The target is the KTSC domain-containing protein from Brochothrix, and the binder is a nanobody; each chain is numbered sequentially from its first residue.

Target sequence: MNMHPVVSETISSIGYNQTKQELHVKLAATTYAYLNVPSYIFQGLMSAASKGEYYNVYIENSFEFRSVVEA

Starting nanobody sequence: QVQLQESGGGLVQAGGSLRLSCAASGGISSILYVAWFRQAPGKAREFAAGIIISNGRTDYEDSVKGRFTISRDNAKNTMYLQMNSLKPEDTAVYYCAALARVSDSDGYTPKLKYYWGKGTQVTVSS

The predicted pose of the binder on its target:
Amino acid sequence: MNMHPVVSETISSIGYNQTKQELHVKLAATTYAYLNVPSYIFQGLMSAASKGEYYNVYIENSFEFRSVVEA
Amino acid sequence: QVQLQESGGGLVQAGGSLRLSCAASGGISSILYVAWFRQAPGKAREFAAGIIISNGRTDYEDSVKGRFTISRDNAKNTMYLQMNSLKPEDTAVYYCAALARVSDSDGYTPKLKYYWGKGTQVTVSS
């Protein structure tokens, strides 16, 4: 999955897999993989003025997730 | 509280068509997004098609694009998946899913939650 750097105080990069609807969000050293995330939620995150606030409101507590160990 | 009931699955020959239905009840005004997922034997459940309720925009997994059409009838609170040009690799259990806003009785900020149907079997013979 390609991770794209973003401008945010809390999020360093974001990636999305449309086939699995899996959203990866990197916070500090940890990447979280959120499951079954609709494409429009990902698009909203990418276009948000504050990606950190969008993530906290719409993603963090709404979708099941796992931690991803990245190099 | 959202309840989903799928129907329309069955056995069909390759090249054939089926139309799946997903009837929604309970908390319908809170639904933001409805989708079909499918799970083939021995594989993970995968996204097939989805529709945003507010604007009707659709999204499709590449392998079904051009063959499957998701639609809805707001008056009947029913979503449909028209499946044309079916192939044996389309054989799977198809699940209807709804993403809805929920509110906790304890006053927590609203969050989103998926509700899932029980699934309907689609079998495409060669």
């Amino acid at each position: 999955m390609n991770m794209h750097p973003v401008v945010s105080e809390t999020i360093s990069s974001i990636g999305y897999n449309q086939t699995k609807q899996e959203l990866h969000v990197k916070l500090a050293a940890t990447t979280y993989a959120y499951l079954n995330v609709p494409s429009y939620i990902f698009q909203g995150l990418m276009s948000a003025a504050s990606k950190g606030e969008y993530y906290n409101v719409y993603i963090e507590n709404s979708f099941e997730f796992r931690s991803v160990v990245e190099a | 509280q959202v309840q989903l009931q799928e129907s329309g699955g069955g056995l069909v020959q390759a090249g054939g068509s089926l139309r799946l239905s997903c009837a929604a009840s309970g908390g319908i005004s809170s639904i933001l997004y409805v989708a079909w997922f499918r799970q083939a034997p021995g594989k993970a459940r995968e996204f097939a098609a989805g529709i945003i309720i507010s604007n009707g925009r659709t999204d499709y997994e590449d392998s079904v694009k051009g063959r499957f059409t998701i639609s809805r009838d707001n008056a009947k609170n029913t979503m449909y998946l028209q499946m044309n040009s079916l192939k044996p690799e389309d054989t799977a259990v198809y699940y209807c899913a709804a993403l809805a806003r929920v509110s906790d009785s304890d006053g927590y900020t609203p969050k989103l939650k998926y509700y899932w149907g029980k699934g309907t079997q689609v079998t495409v013979s060669s």

Every structure and every verdict on binding below is computed, and none has been measured.

## Round 1: positions 113 and 114

The starting design is the first incumbent. Two neighboring CDR3 replacements are made together: K to S at position 113 and Y to W at position 114. K113 has no steady contact with the target. Y114 packs on target N36 and F63, and its side chain hydrogen-bonds to the backbone of N36.

The pair underperforms the incumbent in silico, so the starting design stays. W114 keeps the hydrogen bond and the packing and adds contact with target P38, while S113 only grazes S62. Nearby, binder L112 loses its packing on S62. The larger ring of W may crowd this part of the loop, but the two changes cannot be separated.

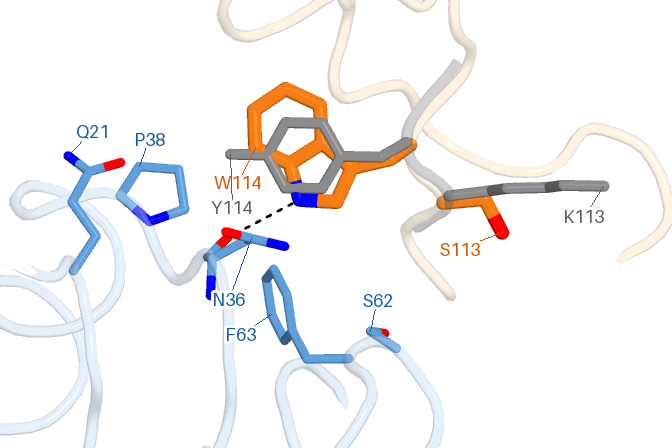
Close-up of Y114W and K113S with target residues Q21, N36, P38, S62 and F63; the old side chains are gray, the new ones orange and the target's residues blue. The close-ups each come from a single predicted structure, whose polar contacts are dashed; the text follows the consensus of the predictions, so the two can differ.

## Round 2: position 114

Y to S at position 114 is now tried alone on the starting design. The tyrosine it removes packs on target N36 and F63 and hydrogen-bonds to the backbone of N36.

The modelled interaction becomes far weaker, and the incumbent is kept. With S114, the prediction no longer settles on a dependable placement, so no replacement contacts can be read. Serine is polar but small, and the likely loss is the broad aromatic surface that tyrosine lays against N36 and F63.

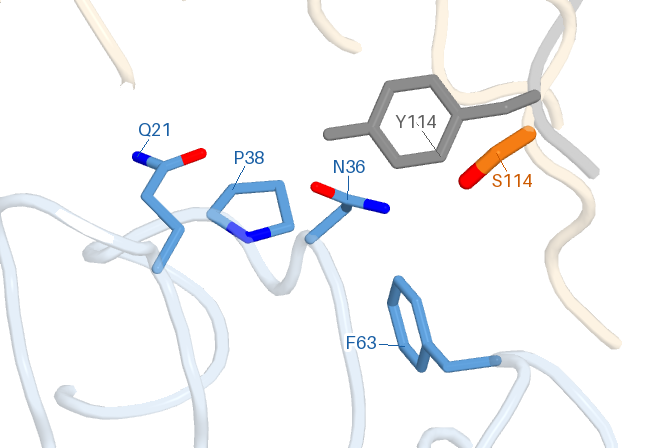
Close-up of Y114S with target residues Q21, N36, P38 and F63.

## Round 3: positions 52 and 114

This round combines I to R at position 52, in CDR2, with Y to G at position 114, in CDR3. In the incumbent, still the starting design, I52 packs on target Y40, and Y114 makes the N36 and F63 contacts already described.

The calculation strongly disfavors the double replacement, which is dropped. Neither new residue has a reliably modelled position against the target. Glycine has no side chain to fill the space left by tyrosine, and arginine puts a charge where a greasy residue sat. Either could plausibly do harm, and the round does not show which matters more.

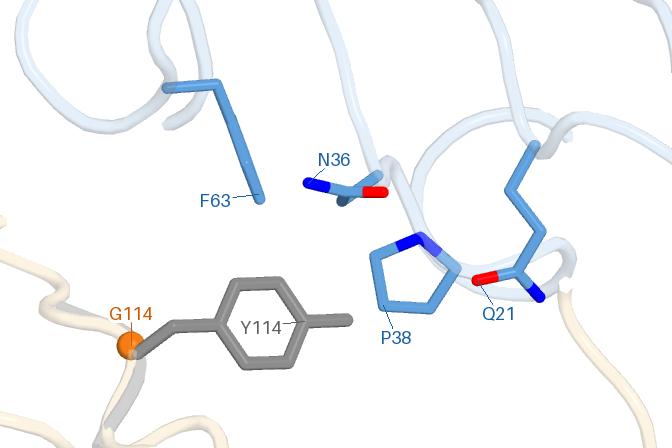
Close-up of Y114G, laid onto the earlier design's pose, with target residues Q21, N36, P38 and F63.

## Round 4: position 59

D to N at position 59, in CDR2, replaces a charged side chain with a neutral one of nearly the same size. D59 hydrogen-bonds to target Q18 in the incumbent.

The predicted binding is essentially unchanged, and the starting design remains the incumbent. N59 gives up the hydrogen bond and makes only light contact with target Q18, Q21 and S39. The contacts alone do not explain why losing that bond costs so little; perhaps it contributes little in the model.

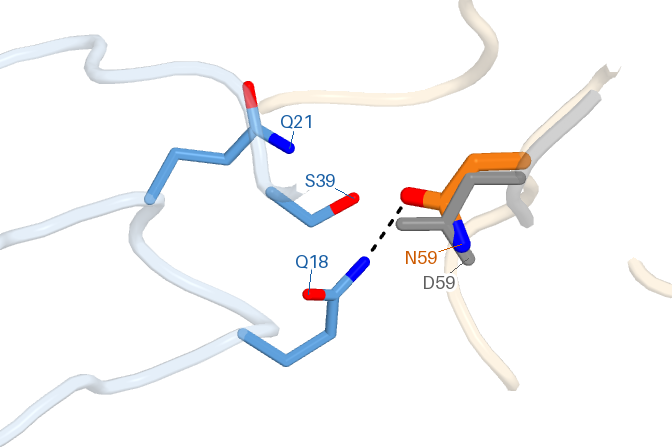
Close-up of D59N with target residues Q18, Q21 and S39.

## Round 5: position 99

L to V at position 99 trims a hydrophobic side chain in CDR3. L99 packs on target P38 and F63 in the starting design, which is still the incumbent.

The replacement is predicted to bind far worse and is not carried forward. The model offers no trustworthy placement for V99, so its contacts cannot be compared one by one. Valine is also hydrophobic, so the change is mainly one of size and shape; the shorter side chain probably fills the space beside P38 and F63 less well.

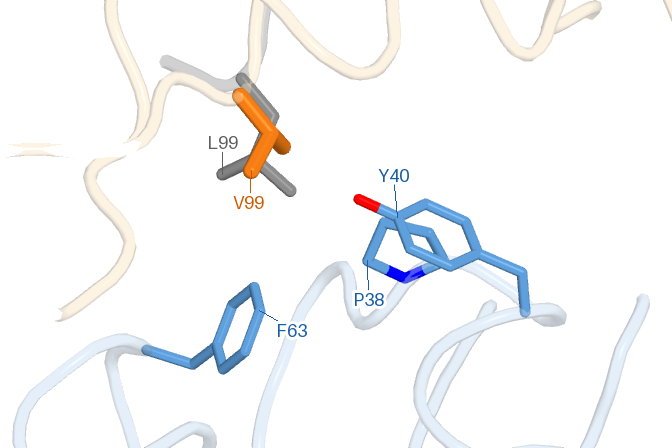
Close-up of L99V with target residues P38, Y40 and F63.

## Round 6: position 112

The same kind of replacement, L to V, is made at position 112, also in CDR3. L112 packs on target S62 and F63 in the incumbent, and its backbone hydrogen-bonds to S62.

The modelled interface deteriorates, and the starting design is retained. V112 still packs on S62 but loses both the contact with F63 and the backbone hydrogen bond. Elsewhere, binder F47 gains a backbone-to-backbone hydrogen bond with target T19, and binder E61 gains one to the same residue. These additions do not make up the difference. The smaller valine probably reaches F63 less well.

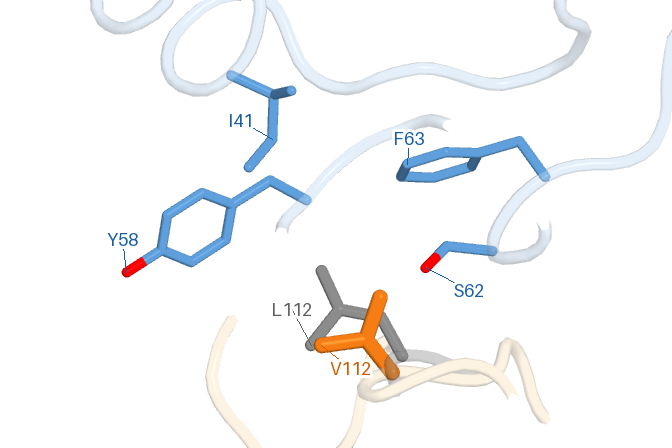
Close-up of L112V with target residues I41, Y58, S62 and F63.

## Round 7: positions 59 and 111

Two replacements that preserve charge are made together: D to E at position 59, in CDR2, and K to R at position 111, in CDR3. In the incumbent, D59 hydrogen-bonds to target Q18, while K111 only brushes N61 and S62.

The pair outperforms the starting design in silico and becomes the new incumbent. E59 now hydrogen-bonds to target Q21 and to the backbone of S39, and also packs on S39. R111 packs on N61. Glutamate's longer side chain probably helps it reach these partners, and arginine's larger head group may suit N61, but the gain belongs to the pair.

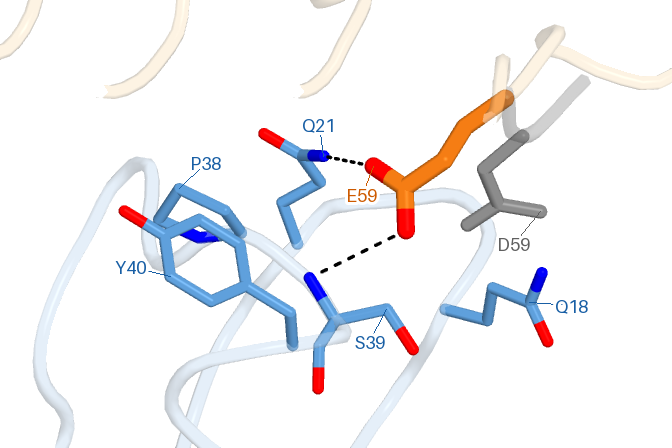
Close-up of D59E with target residues Q18, Q21, P38, S39 and Y40.

## Round 8: position 33

Y to V at position 33, in CDR1, is tested on the incumbent carrying E59 and R111. Y33 packs on target P38 and Y40 and hydrogen-bonds to Q21.

The modelled interaction is much weaker, so the incumbent stands. V33 cannot be placed with any assurance. Valine keeps some hydrophobic character but has neither the aromatic ring nor the hydroxyl of tyrosine, and losing both is a reasonable explanation for the drop.

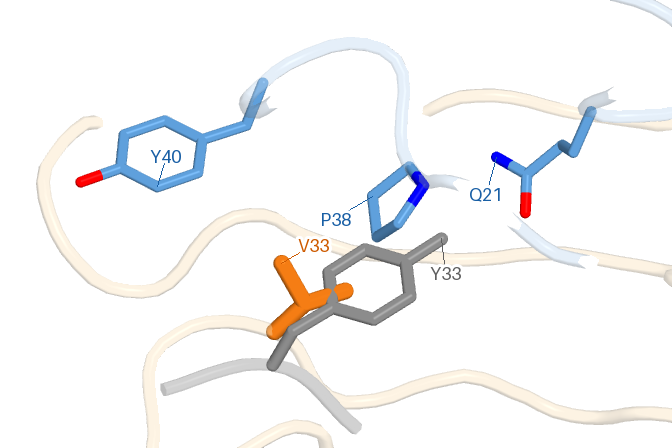
Close-up of Y33V with target residues Q21, P38 and Y40.

## Round 9: position 33

Y to M at the same CDR1 position offers a longer, flexible hydrophobic side chain. The residue being replaced is again Y33, with its packing on target P38 and Y40 and its hydrogen bond to Q21.

This version, too, is predicted to bind far worse, and the incumbent is unchanged. M33 still packs on P38 and Y40 but has no hydrogen bond to Q21. Binder E59 also shifts, giving up its bonds to Q21 and the backbone of S39 for one to Q18. Hydrophobic packing alone therefore does not appear to be enough here; methionine lacks the hydroxyl needed to replace tyrosine's polar contact.

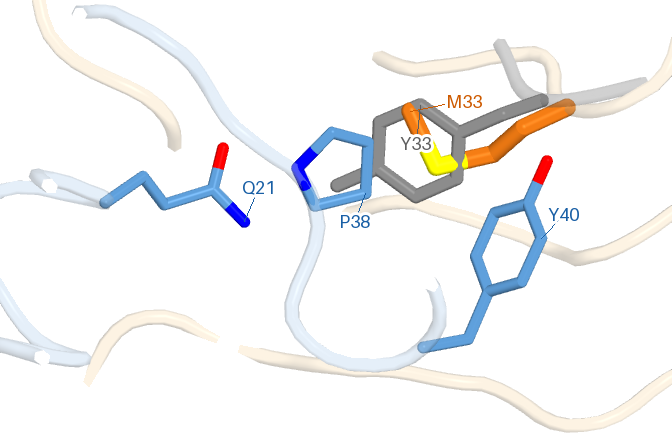
Close-up of Y33M with target residues Q21, P38 and Y40.

## Round 10: position 33

Y to T at position 33 keeps a hydroxyl but removes the aromatic ring. The contacts at stake are the same: packing on target P38 and Y40, and the hydrogen bond to Q21.

The calculation strongly disfavors threonine, and Y33 remains in the incumbent. No dependable pose emerges for T33. A hydroxyl on a small side chain is apparently no substitute for tyrosine, probably because too little surface is left to cover P38 and Y40.

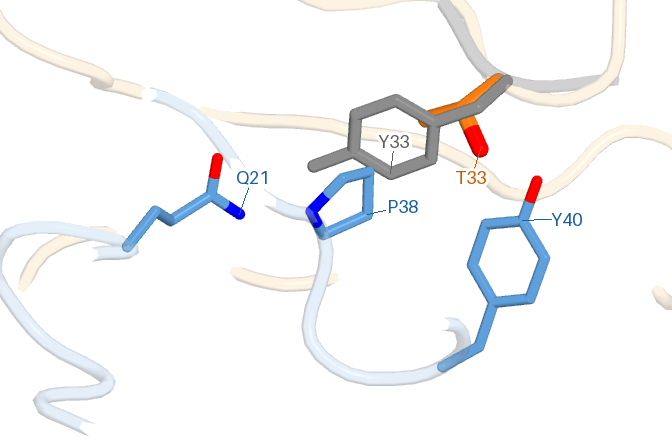
Close-up of Y33T, laid onto the earlier design's pose, with target residues Q21, P38 and Y40.

## Round 11: position 114

Y to T at position 114 returns to CDR3, now on the incumbent with E59 and R111. Y114 still packs on target N36 and F63 and hydrogen-bonds to the backbone of N36.

The modelled interface deteriorates sharply, and the replacement is rejected. T114 only skims S62 and F63, with no remaining contact to N36. Binder L99 gains packing on target I41, while E59 trades its bond to the S39 backbone for one to Q18. As with serine, a small polar side chain probably leaves too much of tyrosine's former contact surface empty.

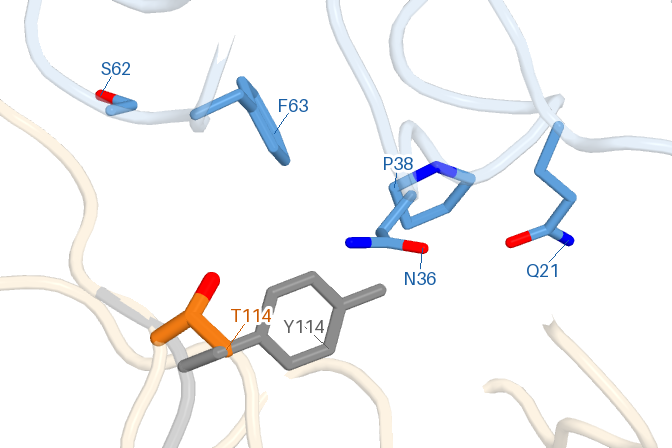
Close-up of Y114T with target residues Q21, N36, P38, S62 and F63.

## Round 12: position 52

I to F at position 52, in CDR2, exchanges a branched hydrophobic side chain for an aromatic one. I52 packs on target Y40 in the incumbent.

The predicted binding is far worse, so I52 is retained. The model gives F52 no settled position. Since both residues are hydrophobic, greasiness alone does not account for the result; the bulkier ring may simply not fit beside Y40.

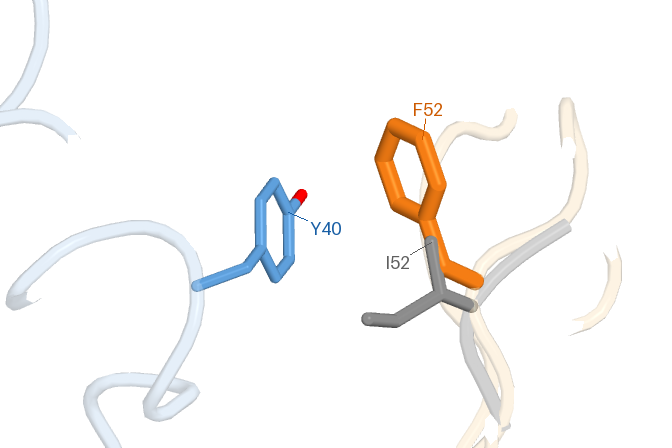
Close-up of I52F with target residue Y40.

## Round 13: positions 59 and 114

E to Y at position 59 and Y to M at position 114 are introduced together. In the incumbent, E59 packs on target S39 and hydrogen-bonds to Q21 and the S39 backbone. Y114 packs on N36 and F63 and hydrogen-bonds to the N36 backbone.

The double replacement underperforms, and the incumbent holds. Y59 keeps its packing on S39 and hydrogen-bonds to target Q43, while M114 packs on N36 and P38. Binder F37 moves from N36 to Q21, E46 packs on T19, and F47 forms a backbone-to-backbone hydrogen bond with T19. Against these gains, Y33 loses its bond to Q21. Methionine cannot replace the polar contact of Y114, but the share of each change remains unknown.

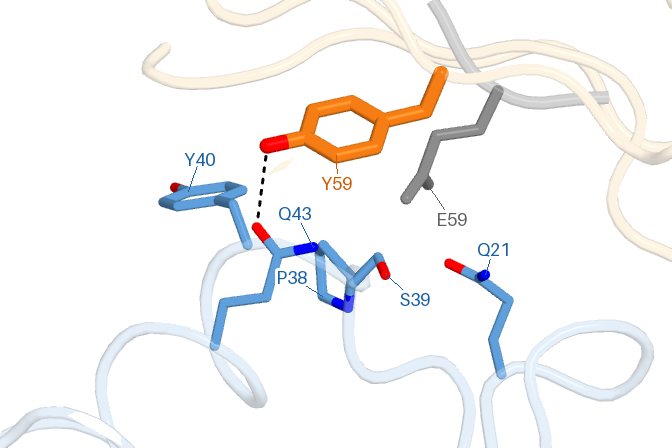
Close-up of E59Y with target residues Q21, P38, S39, Y40 and Q43.

## Round 14: position 57

R to K at position 57, in CDR2, swaps one positively charged side chain for another. R57 has no steady contact with the target in the incumbent.

The calculation finds no meaningful difference, and the incumbent is not replaced. K57 has no steady contact either. With charge preserved and no clear partner on the target, a neutral result is unsurprising.

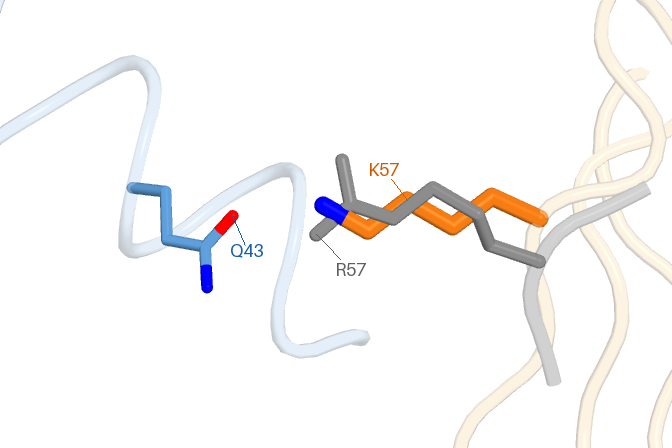
Close-up of R57K with target residue Q43.

## Round 15: position 32

L to E at position 32, in CDR1, replaces a hydrophobic side chain with a negatively charged one. L32 makes only slight contact with target Y40 in the incumbent.

The modelled interaction gets stronger, and the design with E32 becomes the new incumbent, alongside E59 and R111. E32 hydrogen-bonds to Y40. A polar, charged side chain can probably use the tyrosine's hydroxyl in a way leucine cannot, turning a marginal contact into a specific one.

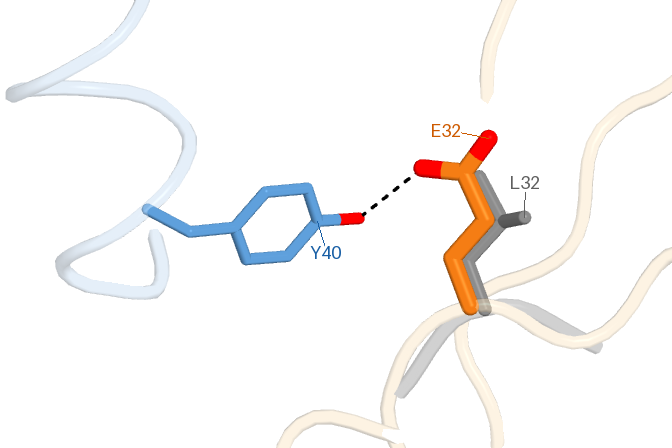
Close-up of L32E with target residue Y40.

## Round 16: position 110

P to T at position 110, in CDR3, replaces a rigid ring with a small polar side chain. P110 lies at the edge of the interface and just touches target V57.

Threonine is favored by the calculation, and the design carrying it becomes the new incumbent. T110 makes light contact with both N56 and V57. That is a small change for a plain improvement, and the listed contacts do not fully explain it. Greater freedom in the loop without proline is possible, but remains a guess.

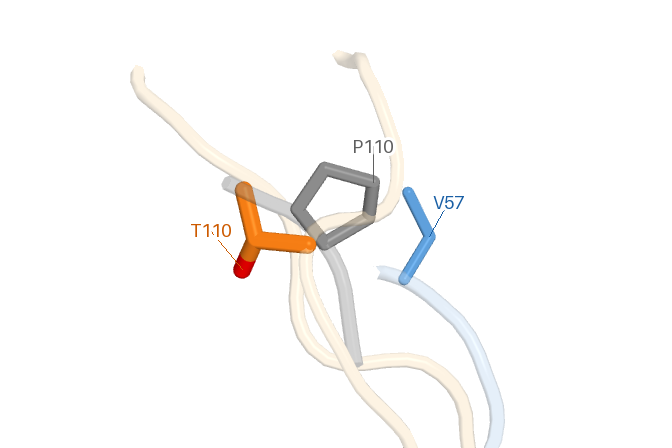
Close-up of P110T with target residue V57.

## Round 17: positions 111 and 114

R to F at position 111 and Y to F at position 114 put two phenylalanines into CDR3. In the incumbent, R111 packs on target N61, while Y114 packs on N36 and F63 and hydrogen-bonds to the N36 backbone.

The pair is predicted to bind far worse and is discarded. F114 preserves the packing on N36 and F63 but loses the hydrogen bond, as expected without tyrosine's hydroxyl. F111 merely grazes N61 and S62. Both positions lose something, so the decline cannot be assigned to either one.

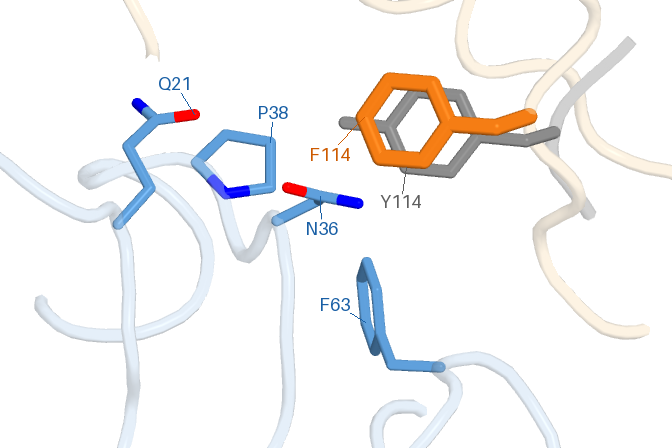
Close-up of Y114F with target residues Q21, N36, P38 and F63.

## Round 18: position 33

Y to V at position 33 is tried again, this time on an incumbent that also carries E32 and T110. Y33 still packs on target P38 and Y40 and hydrogen-bonds to Q21.

Valine again underperforms by a wide margin, leaving the incumbent in place. V33 has no well-defined modelled position. The neighboring E32, with its own bond to Y40, evidently does not compensate for losing tyrosine's ring and hydroxyl.

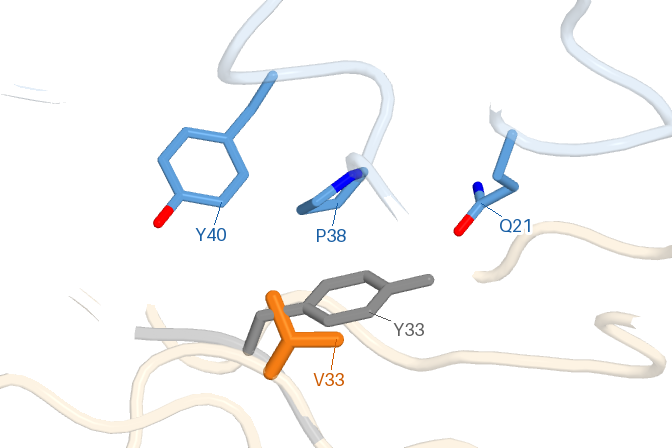
Close-up of Y33V with target residues Q21, P38 and Y40.

## Round 19: position 33

Y to G at position 33 removes the side chain altogether. The incumbent's Y33 contacts are those of the previous round: target P38, Y40 and Q21.

The modelled interaction is far weaker, and glycine is not adopted. The prediction gives no reliable placement at G33. With no side chain, glycine can supply neither the packing nor the side-chain hydrogen bond, which probably accounts for much of the loss.

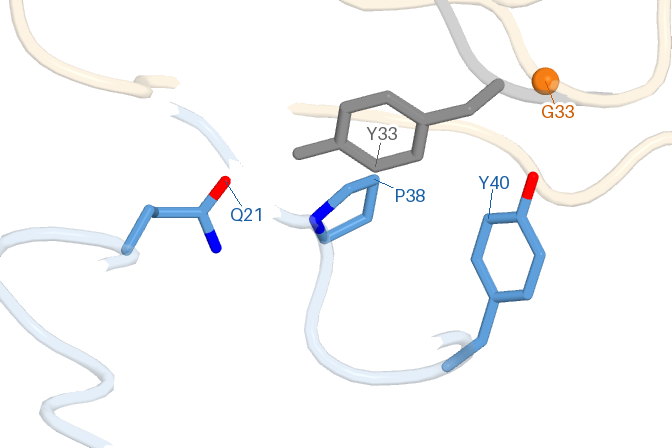
Close-up of Y33G with target residues Q21, P38 and Y40.

## Final design

The best design overall is the incumbent set in round 16. It differs from the start by L32E, D59E, P110T and K111R, and is predicted to bind far better than the starting nanobody.

Final nanobody sequence: QVQLQESGGGLVQAGGSLRLSCAASGGISSIEYVAWFRQAPGKAREFAAGIIISNGRTEYEDSVKGRFTISRDNAKNTMYLQMNSLKPEDTAVYYCAALARVSDSDGYTTRLKYYWGKGTQVTVSS

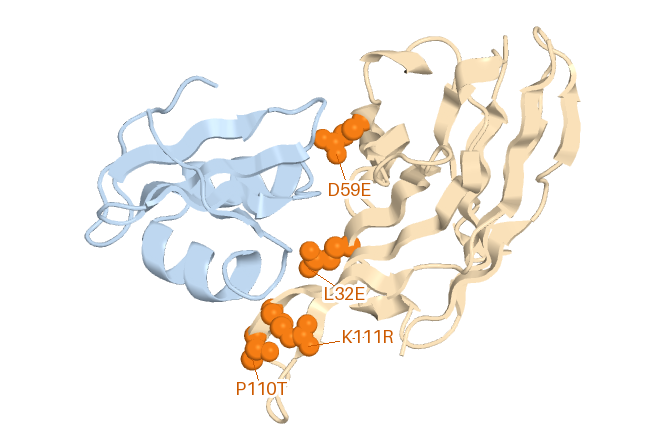
The whole final complex, with the target in pale blue, the binder in pale orange and the side chains that differ from the start as orange spheres.

## What this target wants from a binder

The predictions favor a nanobody that keeps tyrosine at position 33. Its ring packs on target P38 and Y40 while its side chain bonds to Q21; valine, methionine, threonine and glycine all fare far worse. Tyrosine is also the best residue tried at 114, beside N36 and F63. Serine and threonine fail there on their own, whereas tryptophan, glycine, methionine and phenylalanine were tested only alongside other changes.

Well-fitted hydrophobic side chains matter as well. Leucine is favored over valine at 99 and 112, near F63, and isoleucine over phenylalanine at 52, against Y40. Arginine at 52 also appears in a failed design, though only together with a change at 114.

Polar additions help when they find a partner. Glutamate at 32 is favored for its modelled bond to Y40. Glutamate at 59 reaches Q21 and S39, but its benefit was seen only together with arginine at 111. Threonine at 110 is favored for reasons the contacts leave unclear, and lysine for arginine at 57 makes little difference.

The modelling therefore advises against shrinking or removing the two key tyrosines, trimming the CDR3 leucines, or enlarging the residue at 52. Further changes look safer at the edge of the interface, where all the gains in these rounds arose.